The starting design is a nanobody that sits against the mostly helical TipAS antibiotic-recognition domain-containing protein from Bacillota, touching it with all three CDR loops. Every structure and outcome here comes from a prediction model, and no binding was measured.

Target sequence: MDFKAFDTRKIDEYRKQAKEQWGQTPAWKEYEEKSKGRTKEDEKQLGNDIMQLFVEFGAMKEMDPASEEVQKQVAKLQQLITDTCYICTNEILFGLGQMYAAGGDFTTNIDAVGGEGTAVFSAEAIKIYCGK

Starting nanobody: QVQLQESGGGLVQAGGSLRLSCAASGISLYLYIIAWYRQTPGKQRERIAIILISGRIKYVDSVKGRFTISRDDAKNTMYLQMNSLIPEDTAVYYCNLRFPLMPDGAEFWGRGTQVTVSS

The predicted pose of the binder on its target:
């Protein structure tokens, strides 16, 4: 029995609850408003800035995730999201970290940018930053 | 509001080709992970092609070499070029976007387009 599929009803309910919690939040509405003001060039720059942040996280993988340098890197990610998308509270940021380390497409994308293990390292650093 | 509209499906003879399009409005595709899925009746929806934000492209084995995913950022549209079609490719095809800067992934689906491959 595949452990990820032991009860598909619970997985579907969790996804529905997560969408209801986040899809109607002020953060989603803020993102929609900020994206109206962005040019294609702004969006390319944002994408490059995100990729660069994860390149930098990847270069820190051998460091203590609680160290001042790594924690400053988490703050850079939070500030980038806040400046360009929506006010990224520690609650939201913690959720992003969990999503990044969940082993799906986001994990694969981050590790392709920063090297294997980057997503998990980033998530641990974020967890510490958010006081979890 | 975010809307995704697929087009280009239909009936095609085995060995033929189709090009599916998915036009996005309300968002720019550049920041999203974009993918094509397909679903046959009674089976789970299967992701068959994906473009990661890094630009890296992945396919499931059953379509490698026959299908090509691409995007045109100027038209805000993604594509699936489907060549050498076989009856097993018969399915409803869906485009999918996922945003990496929201915890729920801010996932969006098109309403789907039917592809039917006859022998």
């Amino acid at each position: 029995m595949d452990f990820k599929a032991f009860d598909t009803r619970k997985i579907d309910e969790y996804r529905k609850q997560a969408k209801e919690q986040w899809g109607q939040t002020p953060a989603w509405k803020e993102y929609e408003e900020k994206s109206k003001g962005r040019t294609k060039e702004d969006e390319k720059q944002l994408g490059n800035d995100i990729m660069q942040l994860f390149v930098e996280f990847g270069a820190m993988k051998e460091m203590d995730p609680a160290s001042e340098e790594v924690q400053k890197q988490v703050a850079k990610l939070q500030q980038l999201i806040t400046d360009t998308c929506y006010i990224c509270t520690n609650e939201i940021l913690f959720g992003l970290g969990q999503m990044y380390a969940a082993g799906g497409d986001f994990t694969t994308n981050i590790d392709a940018v920063g090297g294997e293990g980057t997503a998990v390292f980033s998530a641990e650093a974020i967890k510490i930053y958010c006081g979890k | 509001q975010v809307q995704l509209q697929e087009s280009g499906g239909g009936l095609v003879q085995a060995g033929g080709s189709l090009r599916l399009s998915c036009a996005a409005s309300g968002i720019s595709l550049y920041l999203y992970i974009i993918a094509w899925y397909r679903q046959t009746p009674g089976k789970q929806r299967e992701r068959i092609a994906i473009i990661l934000i890094s630009g890296r492209i992945k396919y499931v084995d059953s379509v490698k070499g026959r299908f090509t995913i691409s995007r045109d950022d100027a038209k805000n549209t993604m594509y699936l070029q489907m060549n050498s079609l076989i009856p097993e490719d018969t399915a409803v095809y869906y485009c999918n976007l996922r945003f990496p800067l929201m915890p729920d992934g801010a996932e969006f689906w098109g309403r789907g387009t039917q592809v039917t491959v006859s022998s």

CDR3 lays a hydrophobic stretch, F99 to P103, against aromatic and aliphatic target side chains. The binder's R47 and R98 form salt bridges with target D105, CDR2 makes backbone hydrogen bonds to target N109, and CDR1 rests on target E43. Each round alters the template, meaning the best design so far.

## Round 1: positions 31, 101 and 108

The binder substitutions are L to F at position 31, L to N at 101 and F to P at 108. On the target, the first leucine touches E43 and L46, the second I50, I81 and Y86, and the phenylalanine W28.

The modelled interaction gets much weaker, and no reliable pose emerges. Putting polar asparagine in a greasy site may be costly, though any of the three could be responsible.

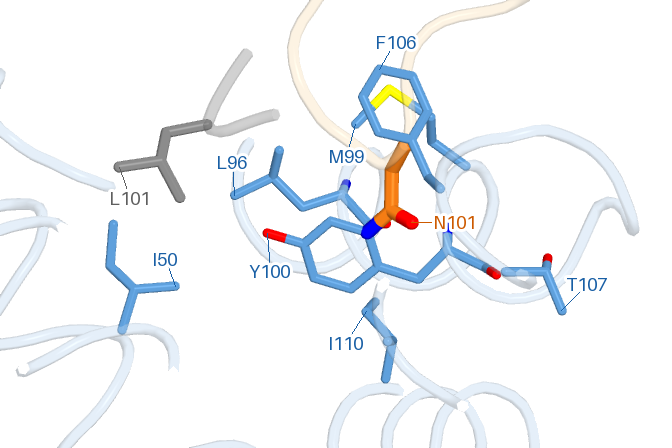
L to N at position 101, overlaid on the earlier pose near target I50, L96 and Y100, with the old side chain gray, the new one orange and target residues blue. Throughout, dashed lines are the polar contacts of just the one model drawn; the description keeps to bonds found in a majority of the models.

## Round 2: positions 99 and 103

Next come F to N at position 99 and P to V at 103. The phenylalanine leans on target Y31, while the proline nestles among target W22, I92, G95 and L96.

The predicted effect is strongly negative, leaving the nanobody's placement uncertain. Lost aromatic packing or lost proline rigidity could explain it.

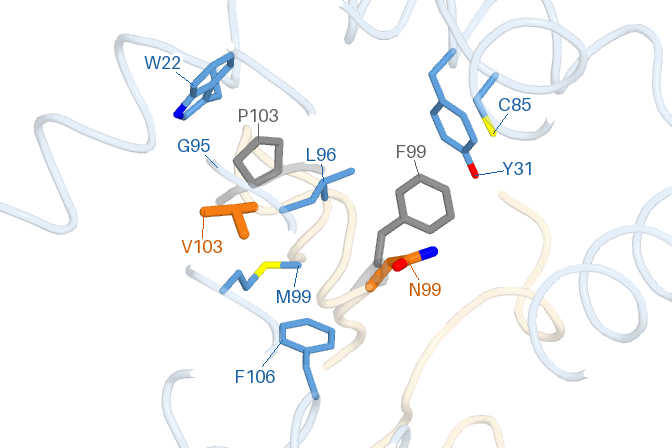
F to N at position 99 and P to V at 103, overlaid on the earlier pose beside target W22, Y31 and L96.

## Round 3: position 105

G to R at position 105 replaces a CDR3 residue that has no lasting target contact.

This alone is predicted to diminish binding sharply, and the model cannot settle on a complex. Perhaps the loop has no room for a long, charged side chain here.

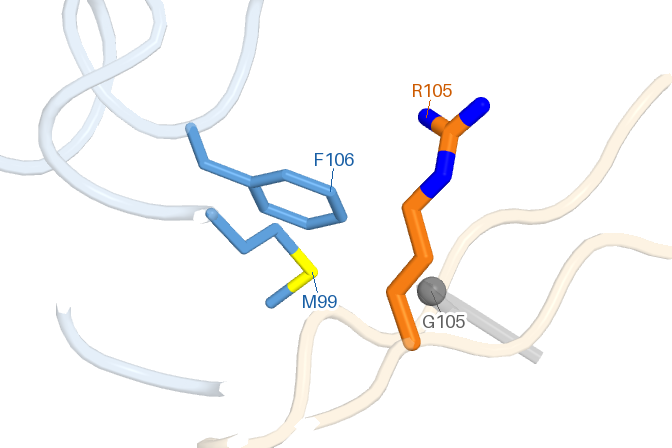
G to R at position 105, superimposed on the earlier pose near target M99 and F106.

## Round 4: positions 54 and 98

S to R at position 54 accompanies R to L at 98. The serine has a backbone hydrogen bond to target N109, and the arginine pairs with target D105 while touching F106.

The variant is inferior by the score and has no dependable pose. Leucine cannot form a salt bridge, a plausible cost, but the new arginine may also contribute.

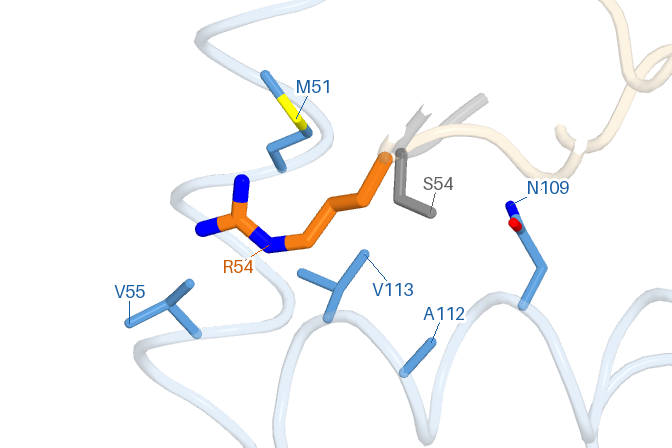
S to R at position 54, with target M51, N109 and A112.

## Round 5: positions 31, 52 and 98

This round combines L to H at position 31, L to V at 52 and R to P at 98. Their target partners are, respectively, E43 and L46, N109, and D105 and F106.

The modelled interaction gets weaker, and the pose shifts. Histidine hydrogen-bonds to target E43 and valine adds target A112, while proline keeps target F106 but loses the salt bridge. The gains may not make up for that missing charge pair.

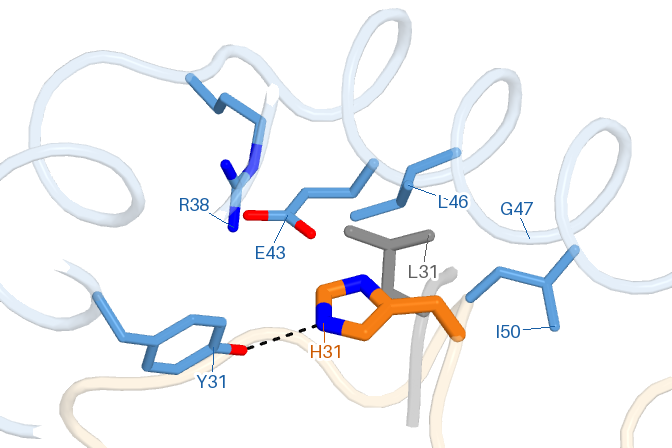
L to H at position 31, with target Y31, E43 and L46.

## Round 6: position 98

R to Y at position 98 changes only the arginine that meets target D105 and F106.

The result is far inferior by the score, with no trustworthy placement. Tyrosine offers packing surface but no positive charge, which suggests that the charge matters here.

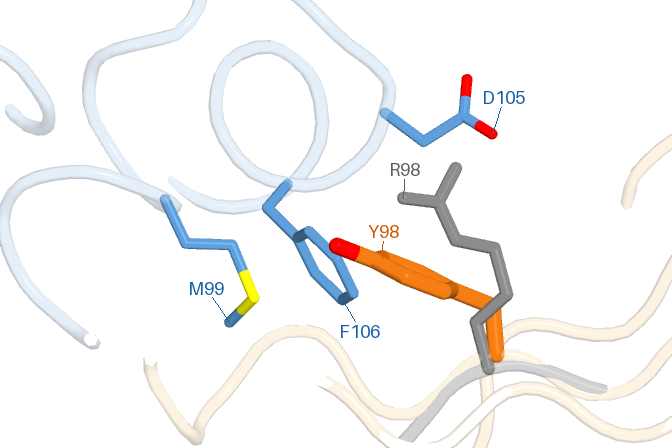
R to Y at position 98, overlaid on the earlier pose near target M99, D105 and F106.

## Round 7: positions 33 and 53

I to L at position 33 comes with I to L at 53. The former isoleucine touches target D105 and F106; the latter touches target M51 and makes a backbone hydrogen bond to N109.

The pair is predicted to boost binding and becomes the template. Binder L33 keeps its partners, while L53 retains the hydrogen bond and moves its packing from target M51 to N109. Leucine's different branching may fit better at either site.

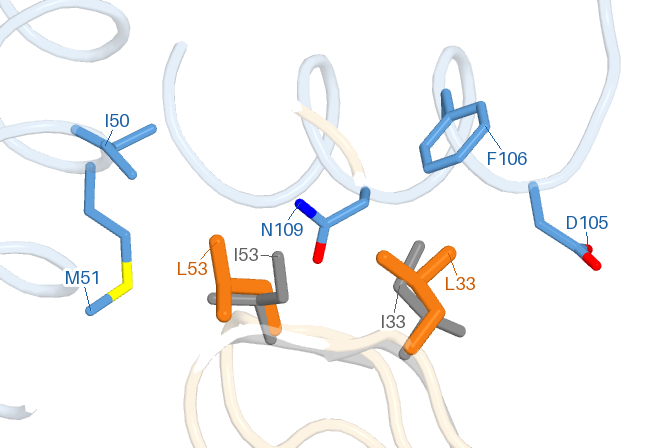
I to L at positions 33 and 53, with target M51, D105, F106 and N109.

## Round 8: positions 50, 98 and 101

The substitutions are I to K at position 50, R to S at 98 and L to V at 101. The isoleucine and arginine both meet target D105, and the leucine lies against target I50 and I81.

A large negative effect is predicted, with the pose unresolved. Removing the charge at 98 is again a suspect, as is valine's shorter reach.

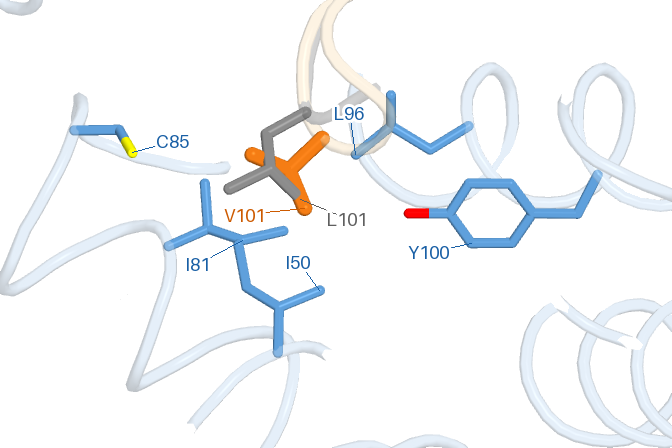
L to V at position 101, among target I50, I81 and L96.

## Round 9: positions 100 and 105

P to S at position 100 joins G to S at 105. The proline rests on target F106 and has a backbone hydrogen bond to target Y100. The glycine only grazes target M99 and F106.

The modelled interaction is essentially unchanged, so the template stays. Binder S100 preserves both contacts and S105 settles against target M99 and F106. Gains and losses elsewhere may offset each other.

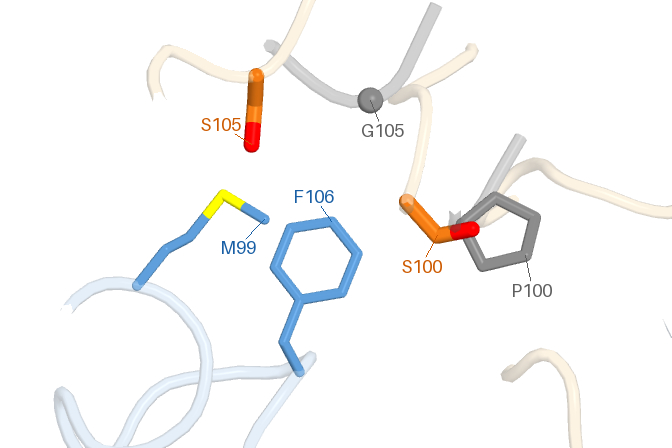
P to S at position 100 and G to S at 105, beside target M99 and F106.

## Round 10: positions 33, 54 and 104

Here the substitutions are L to Y at position 33, S to G at 54 and D to F at 104. The leucine contacts target D105 and F106, the serine skims the surface around target N109, and the aspartate touches target W22.

Predicted binding diminishes greatly, and no clear arrangement remains. Either new ring might crowd the interface, but the cause is unresolved.

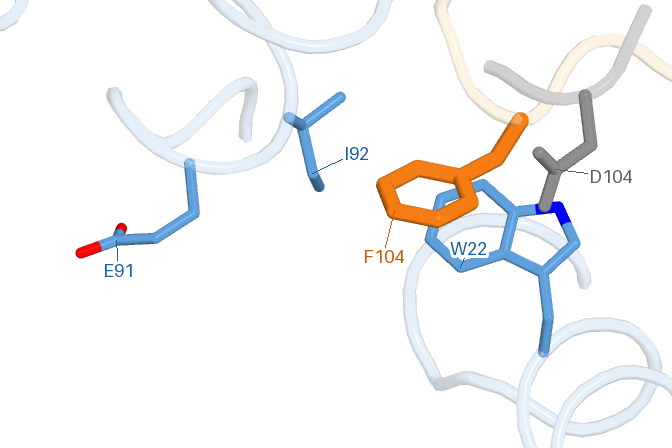
D to F at position 104, superimposed on the earlier pose near target W22, E91 and I92.

## Round 11: position 53

L to N at position 53 replaces the leucine that meets target N109 through packing and a backbone hydrogen bond.

The modelled interaction gets much stronger, making this the template. Asparagine keeps both contacts and adds another hydrogen bond to target N109. Amides can both donate and accept hydrogen bonds, so asparagine probably suits this polar partner better than leucine or isoleucine does.

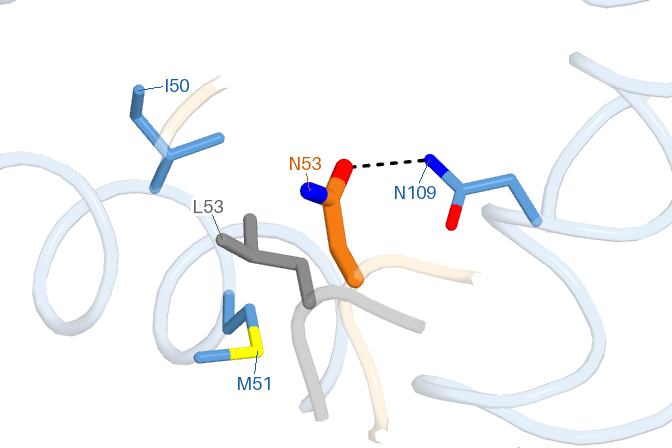
L to N at position 53, with target I50, M51 and N109.

## Round 12: positions 30 and 105

Y to G at position 30 is paired with G to D at 105. The tyrosine covers target K44, G47 and M51 and hydrogen-bonds to N48, while the glycine just brushes target W22.

By the score, this variant is far inferior, and its pose is uncertain. Stripping away the ring could be responsible, as could placing a charge at 105 again.

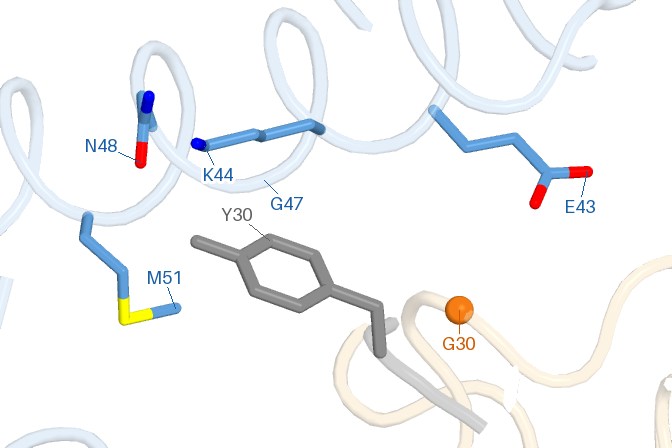
Y to G at position 30, with target K44, G47, N48 and M51.

## Round 13: positions 52 and 56

CDR2 receives L to H at position 52 and R to V at 56. The leucine sits on target T108 and N109, and the arginine on target A112.

The predicted effect is strongly negative. Histidine keeps leucine's partners and adds target D105, valine hardly reaches target A112, and binder Y32 loses its hydrogen bond to target Y31. These shifts do not clearly explain so large a drop.

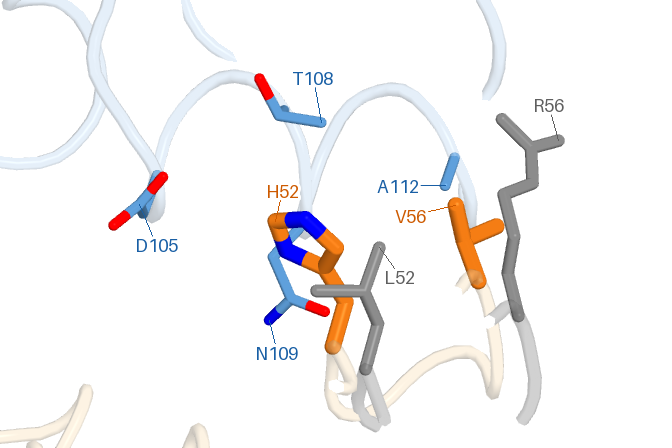
L to H at position 52 and R to V at 56, with target D105, T108, N109 and A112.

## Round 14: positions 98, 106 and 107

CDR3 takes R to K at position 98, A to G at 106 and E to G at 107. The arginine pairs with target D105, the alanine touches target W28, and the glutamate grazes target K19.

The combination is superior by the score and is carried forward. Lysine keeps the salt bridge and lies against target D105 and F106, while the glycines make little or no contact. Lysine may fit better, or the glycines may relax the loop; their contributions cannot be separated.

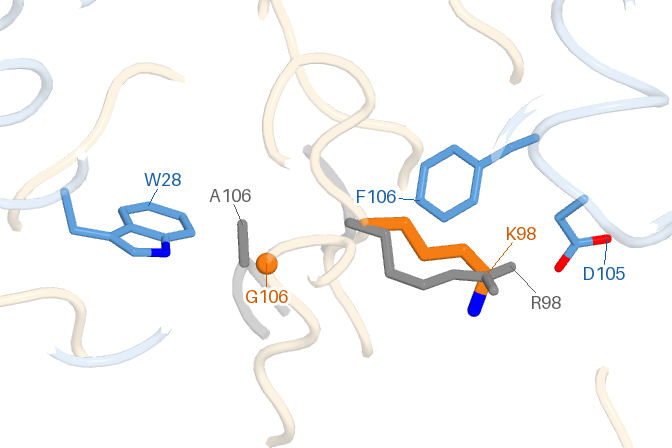
R to K at position 98 and A to G at 106, with target W28, D105 and F106.

## Round 15: position 56

R to W at position 56 replaces an arginine now in only faint contact with target A112.

The modelled interaction gets weaker. Tryptophan does rest on target A112, but binder P103 loses target G95 and L96, and binder F99 trades target W28 for C85. The local gain may come at the expense of CDR3's seating.

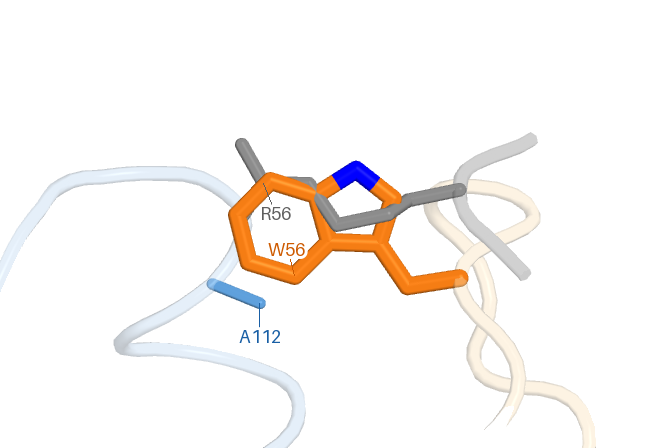
R to W at position 56, beside target A112.

## What the predictions favor

The best design comes from round 14 and is far superior to the start by the score, with a confidently predicted interface. It carries I to L at position 33, I to N at 53, R to K at 98, A to G at 106 and E to G at 107.

Final nanobody: QVQLQESGGGLVQAGGSLRLSCAASGISLYLYLIAWYRQTPGKQRERIAIILNSGRIKYVDSVKGRFTISRDDAKNTMYLQMNSLIPEDTAVYYCNLKFPLMPDGGGFWGRGTQVTVSS

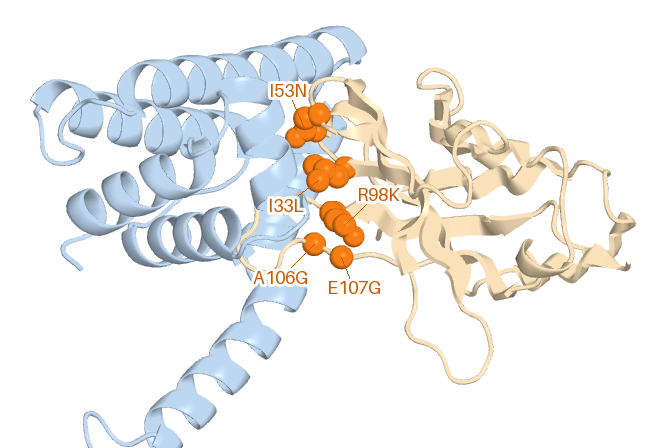
The final complex, with the target pale blue, the binder pale orange and side chains that differ from the start as orange spheres.

The predictions favor a positive side chain at binder position 98, joining R47 at target D105, and an amide at 53 to hydrogen-bond with target N109. Aliphatic binder residues at 33, 50 and 52 pack around these polar anchors. The binder's Y30 and hydrophobic F99, L101, M102 and P103 supply much of the remaining packing.

They disfavor uncharged residues at binder position 98, tryptophan at 56 and arginine at 105, where small, neutral glycine or serine appears to fit. Removing the rings at 30 or 99, or replacing L101 or P103, also looks risky, although those substitutions were only tried alongside others.